Reshaping a minibinder for a STAS domain-containing protein

The target is a STAS domain-containing protein from Opitutae.

Target sequence: MADSTKPIFLVDAYADPVVVRIDGRASFLNSAALKDFFTAMIGQGKTRFAVDFKACASMDSTFLGVLAGAAIQLRRLSPPGSLTLVRVGERNLELIRNLGLHRLAVVDPGQVSIPEQGGQALDAKALGEVESARMVLEAHENLVATDADNAAKFQDVLTFLRAQIGGR

Starting binder sequence: DDILELIGIMTFLMANEKPPISENELKYFKEKYEKFKKKYKDSGNPIIQRLLRRFKEMLKEKQ

A model of the two together, with the target as the first chain:
Amino acid sequence: MADSTKPIFLVDAYADPVVVRIDGRASFLNSAALKDFFTAMIGQGKTRFAVDFKACASMDSTFLGVLAGAAIQLRRLSPPGSLTLVRVGERNLELIRNLGLHRLAVVDPGQVSIPEQGGQALDAKALGEVESARMVLEAHENLVATDADNAAKFQDVLTFLRAQIGGR
Amino acid sequence: DDILELIGIMTFLMANEKPPISENELKYFKEKYEKFKKKYKDSGNPIIQRLLRRFKEMLKEKQ
């Protein structure tokens, strides 16, 4: 209850690469704002992004699907952009590898230039039930696009979400 | 919304193929499973029933 005011994503849109820092649990509950942030920044011409996992306590596949979506979008640019994941840690790396995100993003490249402080908190974005289901579905479709084995992994969830939104 | 909570728990478990979860977390997820099972027991929707079956399977894998 007391933790509802603490931001999960801190961003620096003026850095190059653009920086996203995770402070806590990155999940379907808070990834809508992050998805919008990536979309807005890429639309403004930003092409290089870094995500700092040092303070990432846990994450789910919806969050990783949002990252996958950003990575796919960046790779389609001419010239291609990039998504770099830094200070990932062993546990979080396991999840990233399990879902294949390491194929689209650069993981811990050994050159880290992340500001120690600063950045702007992303405000939480409240979504309705249908909008939330659509975001979760899109994130998992991004994971399938990343690694086709994810289709089988999430089959039952994908089937349910598609039915919930009326056959997207 | 209970359905989105169910989906969130299941996708968390799917992404964590090795059991990184604690005994307290496992107990919590089992309690959630029983709650969802009871809530949807009379649902004729085969997709929801398949989802619950998969959830039960994943909980057994984490034991």

All structures and binding effects here are computed rather than measured.

Q: The binder's Ile48, in helix 3, rests against the target's Phe160. Would the I48V variant be predicted to bind more weakly or more strongly than the starting design?

A: Probably neither; they are roughly equal. The shorter valine only grazes Phe160, suggesting that this contact contributes little. The starting design remains the incumbent, the best design so far.

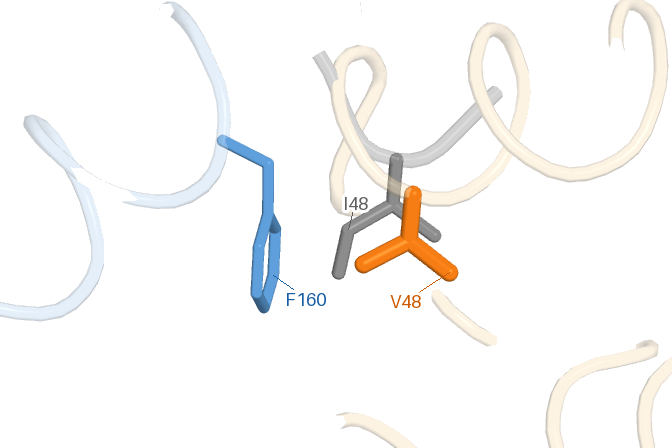
I48V is shown beside target Phe160, with the old side chain gray, the new one orange and the target's residues blue. Dashes in these pictures mark polar contacts in a single prediction; a bond that most other predictions lack is treated as absent in the text.

Q: In binder helix 1, Ile7 lies against the target's Val157 and Phe160. Would I7Y make the binder better?

A: Probably not; it looks worse and is dropped. No reliable bound structure emerges, so the idea that tyrosine is too bulky here is only a guess.

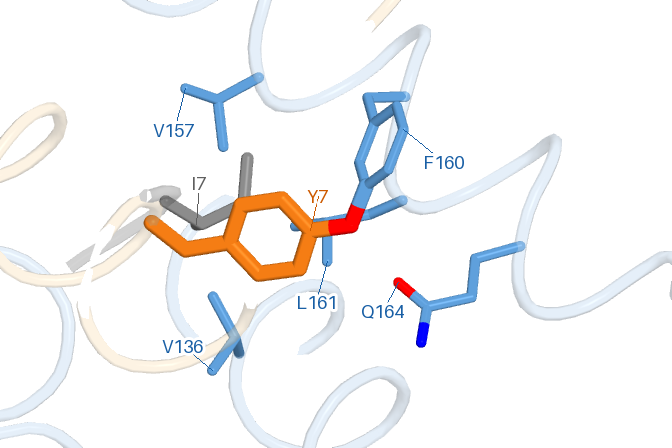
I7Y is shown with target Val136, Val157, Phe160, Leu161 and Gln164.

Q: Ile47, in binder helix 3, also touches the target's Phe160. Would I47L be expected to raise or lower binding?

A: Raise it, most likely. Leucine keeps that contact and reaches the target's Thr159, perhaps because its different branching fits this surface better. I47L is carried forward.

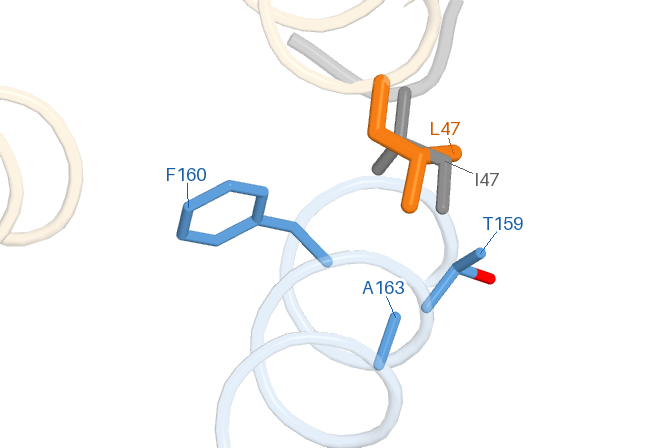
I47L is shown with target Thr159, Phe160 and Ala163.

Q: In the new incumbent, Ile7 leans on the target's Val157. Is I7M predicted to be affinity-enhancing, affinity-reducing or affinity-neutral?

A: Affinity-reducing, so Ile7 stays. Methionine reaches the target's Val157, Phe160 and Leu161, but binder Arg50 loses its packing against target Asp156. A longer, more flexible chain may touch more while fitting less well.

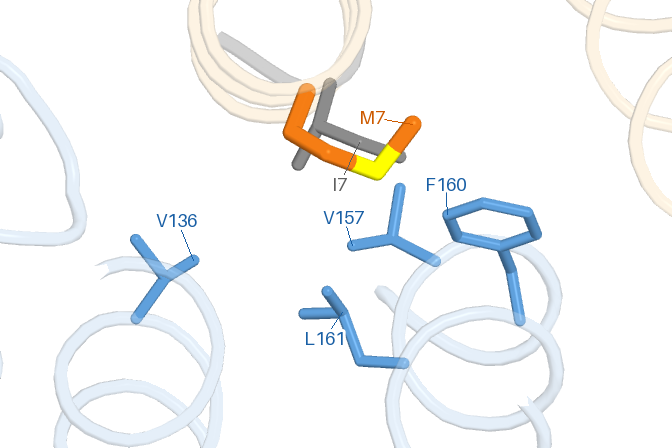
I7M is shown with target Val136, Val157, Phe160 and Leu161.

Q: Thr11, in binder helix 1, nestles among the target's His140, Phe154 and Val157. Would the T11A variant be expected to bind more weakly or more strongly than the incumbent?

A: More weakly, most likely. Alanine only brushes the target's Ser61 and His140, probably leaving empty the space that threonine fills. Thr11 stays.

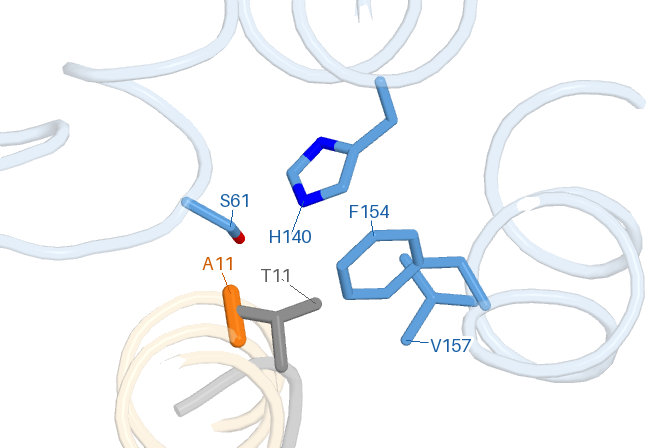
T11A is shown with target Ser61, His140, Phe154 and Val157.

Q: Leu51, in binder helix 3, sits against the target's Asp156, Val157 and Phe160. Would L51Q improve the binder?

A: Probably not; it looks far worse and is discarded. There is no dependable bound structure to inspect, but a polar amide plausibly suits this largely hydrophobic patch poorly.

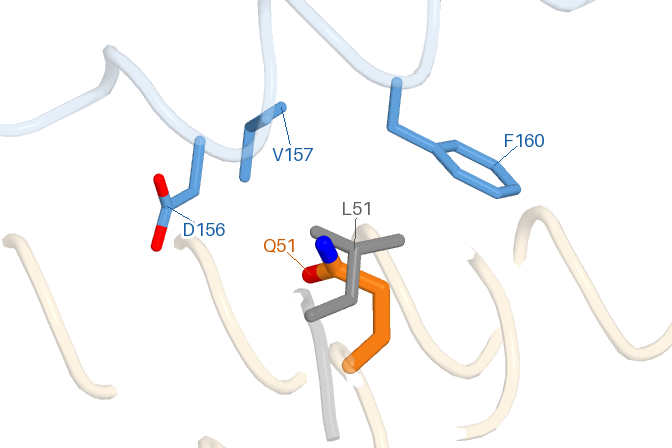
L51Q is shown with target Asp156, Val157 and Phe160.

Q: Next door, the binder's Arg50 lies against the target's Asp156 and forms a salt bridge with it. Would R50A be expected to raise or lower binding?

A: Lower it, most likely. Alanine makes no lasting contact with the target, and losing both the charge pair and the packing probably explains the decline. Arg50 stays.

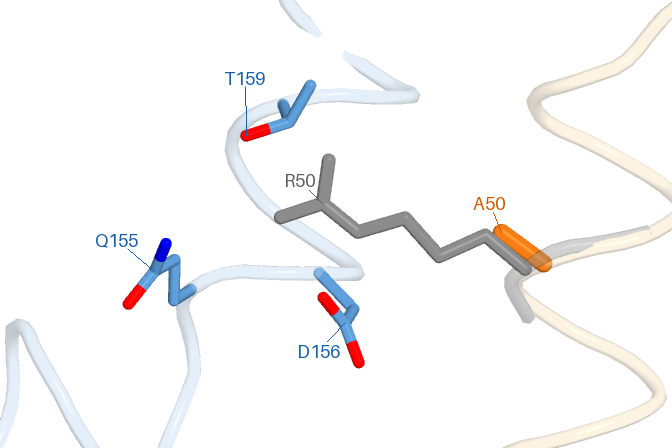
R50A is shown with target Gln155, Asp156 and Thr159.

Q: Ala15, in binder helix 1, makes a backbone hydrogen bond to the target's Asn98. Is A15W predicted to enhance affinity, reduce it or be neutral?

A: Reduce it, by a large margin. Tryptophan meets the target's Met59, Asp60, Ser61, Leu64, Leu95, Leu99 and Phe154. However, binder Glu17 loses its salt bridge to target Lys153, and binder Arg50 its packing against target Asp156. Accommodating the big ring may push the binder out of position, and alanine is retained.

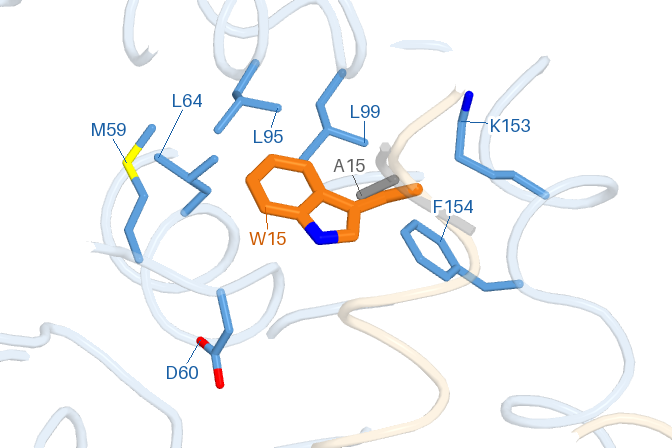
A15W is shown with target Met59, Asp60, Leu64, Leu95, Leu99, Lys153 and Phe154.

Q: Glu17, in a binder loop, pairs with the target's Lys153. Would the E17K variant be predicted to bind more weakly or more strongly?

A: More weakly, most likely. The replacement puts a positive charge near Lys153, presumably turning attraction into repulsion. The incumbent stands.

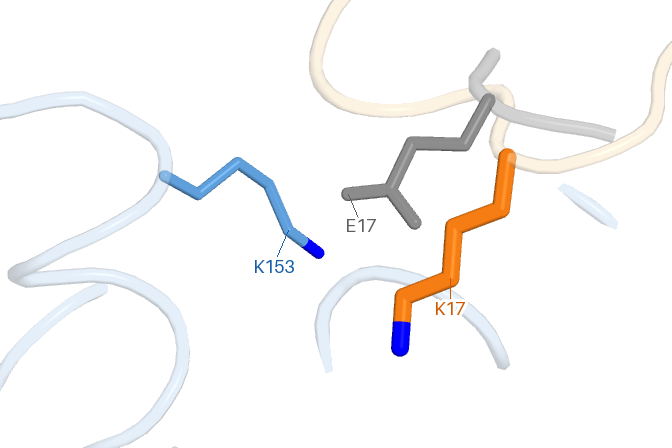
E17K is shown with target Lys153.

Q: Phe12, in binder helix 1, only skims the target's Arg91. Would F12K make the binder better?

A: Probably not; it looks far worse. Lysine hardly reaches the target's Asp60, while the binder's Ile7, Thr11 and Met14 all lose their packing against target Val157. Phe12's own contact does not explain so large an effect, though its ring may help position the helix. It stays.

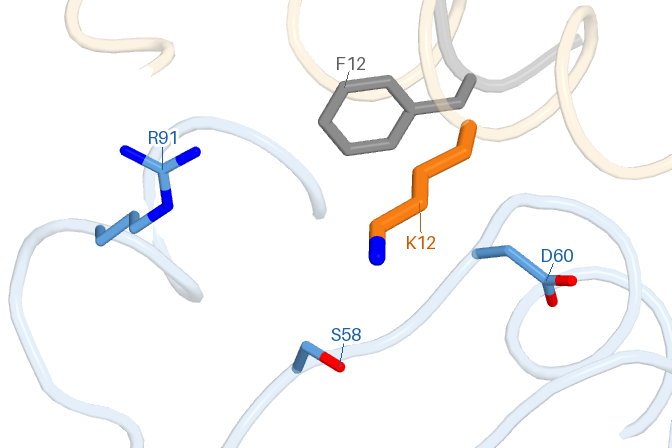
F12K is shown with target Ser58, Asp60 and Arg91.

Q: The binder's Thr11 still sits among the target's His140, Phe154 and Val157. Would T11D be expected to raise or lower binding?

A: Lower it, most likely. Aspartate hydrogen-bonds to the target's Thr62 and His140, but presses against its Ser61 and negatively charged Asp60. Binder Met14 also slips off target Val157. Repulsion and lost nonpolar packing probably outweigh the new bonds, and the variant is dropped.

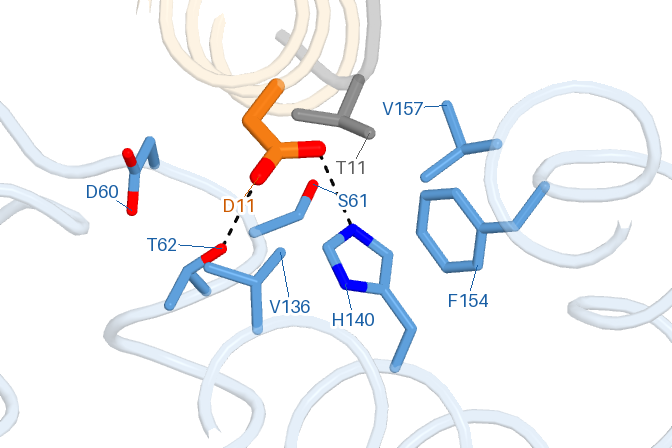
T11D is shown with target Asp60, Ser61, Thr62, His140, Phe154 and Val157.

Q: Pro19, in a binder loop, rests on the target's Glu94. Is P19L predicted to be affinity-enhancing, affinity-reducing or affinity-neutral?

A: Affinity-enhancing, and it joins I47L in the incumbent. The contacts do not explain why: leucine scarcely touches Glu94, and the salt bridge from binder Glu17 to target Lys153 disappears.

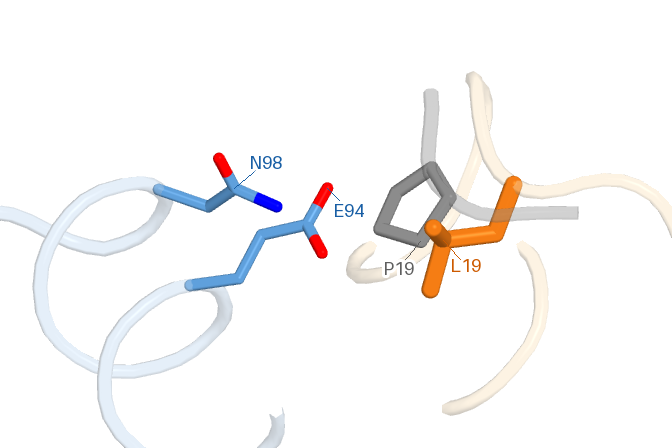
P19L is shown with target Glu94 and Asn98.

Q: Met14, in binder helix 1, lies across the target's Phe154 and Val157. Would the M14R variant be expected to bind more weakly or more strongly than the new incumbent?

A: Far more weakly, most likely. Arginine keeps Phe154 but trades Val157 for the target's Lys153. A positive charge between a hydrophobic patch and a lysine is probably costly. Met14 stays.

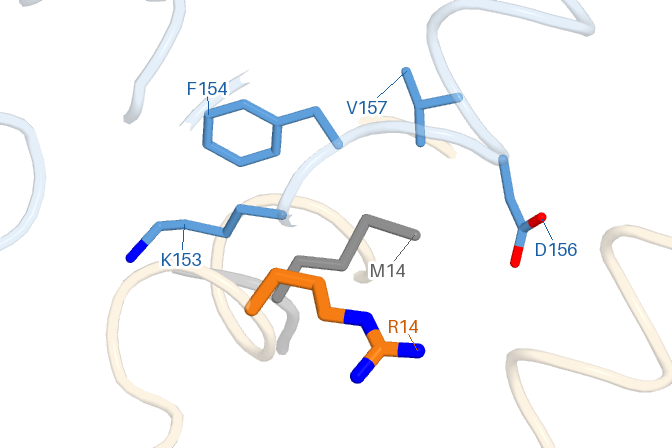
M14R is shown with target Lys153, Phe154, Asp156 and Val157.

Q: Would T11V, replacing the binder threonine that touches the target's His140, Phe154 and Val157, make the design better?

A: Probably not; it looks unchanged and is not adopted. Valine has nearly threonine's shape and keeps the same partners. Alongside the alanine and aspartate variants, this suggests that a small, branched, uncharged side chain matters more than the hydroxyl.

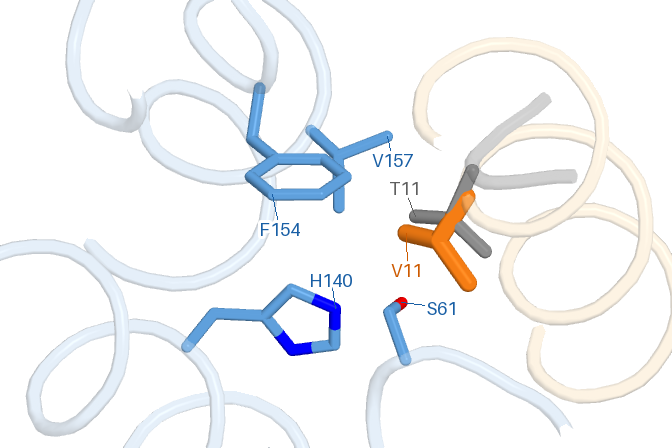
T11V is shown with target Ser61, His140, Phe154 and Val157.

Q: With I47L and P19L in place, the binder's Ile7 contacts the target's Val157 and Phe160. Would I7Y be expected to raise or lower binding in this setting?

A: Lower it sharply, most likely. Tyrosine touches the target's Ala133, Phe160 and Leu161 and hydrogen-bonds to its Gln164, but leaves Val157. Binder Leu4 loses target Ala133, and binder Thr11 loses target Phe154. Like methionine, the longer side chain seems to disturb the surrounding fit. Ile7 stays.

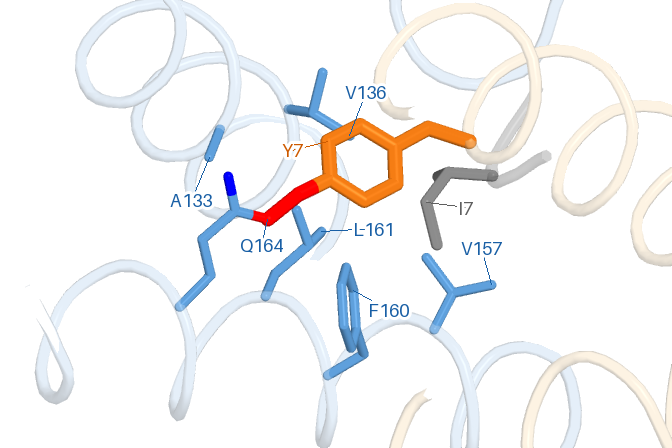
I7Y is shown with target Ala133, Val136, Val157, Phe160, Leu161 and Gln164.

Q: Asn16, at the end of binder helix 1, makes glancing contact with the target's Leu95. Is N16H predicted to enhance affinity, reduce it or be neutral?

A: Enhance it, so N16H is carried forward. Histidine settles against Leu95, binder Leu19 gains contact with the target's Leu95 and Asn98, and Glu25 in binder helix 2 forms a salt bridge with target Arg91. The ring may help seat this whole edge of the interface.

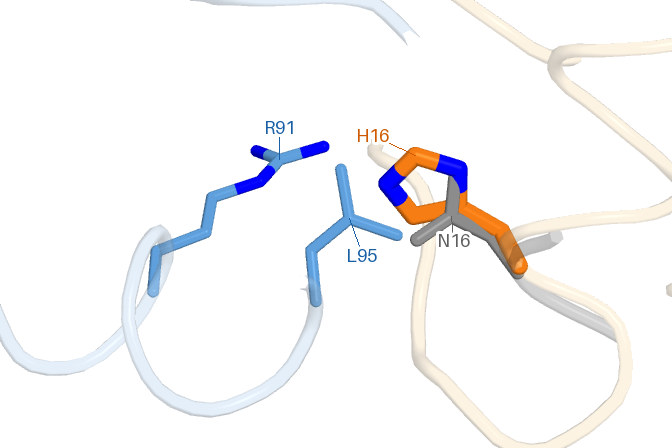
N16H is shown with target Arg91 and Leu95.

Q: The binder's Leu51 spans the target's Asp156, Val157 and Phe160. Would the L51V variant be predicted to bind more weakly or more strongly than the incumbent?

A: Far more weakly, most likely, so it is dropped. Valine keeps only Phe160, and binder Arg54 comes away from target Asp156. Taken with L51Q, this suggests that the position needs both leucine's reach and its hydrophobicity.

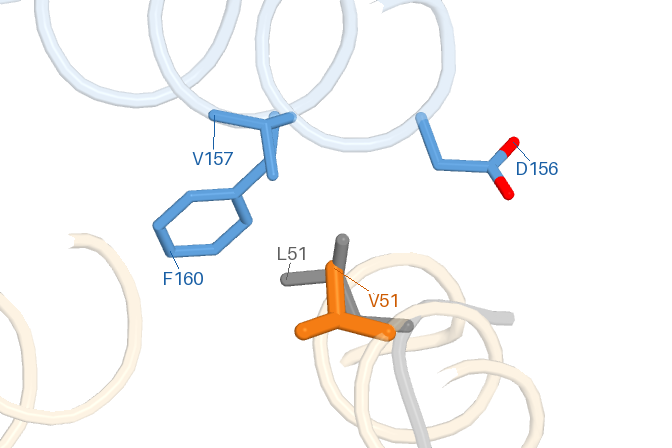
L51V is shown with target Asp156, Val157 and Phe160.

The best design overall carries I47L, P19L and N16H. It is predicted to be far better than the start, with a confidently modelled interface.

Final binder sequence: DDILELIGIMTFLMAHEKLPISENELKYFKEKYEKFKKKYKDSGNPLIQRLLRRFKEMLKEKQ

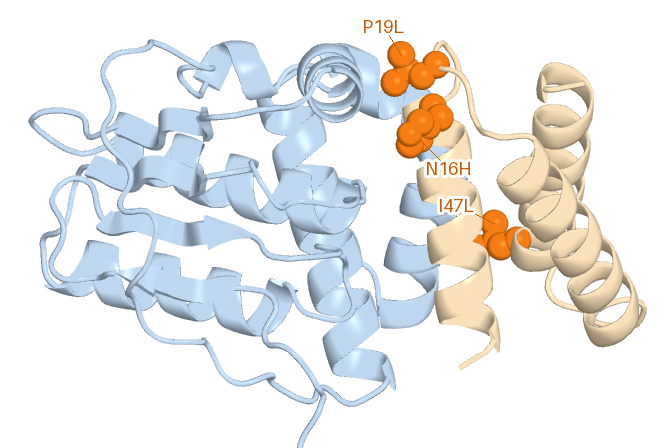
The final complex is shown with the target pale blue, the binder pale orange and the side chains that differ from the start as orange spheres.

The predictions favor a binder that covers the target's Phe154, Val157 and Phe160 with closely fitted, mostly hydrophobic side chains: isoleucine at binder position 7, threonine or valine at 11, methionine at 14, and leucine at 47 and 51. Position 48 tolerates isoleucine or valine. Around that core, they favor keeping the binder's Phe12 and small Ala15, placing His16 and Leu19 against the target's Leu95, and pairing binder Arg50 with target Asp156.

They disfavor extra length or bulk at binder positions 7 and 15, shorter side chains at 11, 50 and 51, a polar one at 51, and lysine at 12. They also argue against putting negative charge beside the target's Asp60 or positive charge beside its Lys153. On this surface, added contacts seem to be worth little when they unsettle the core packing.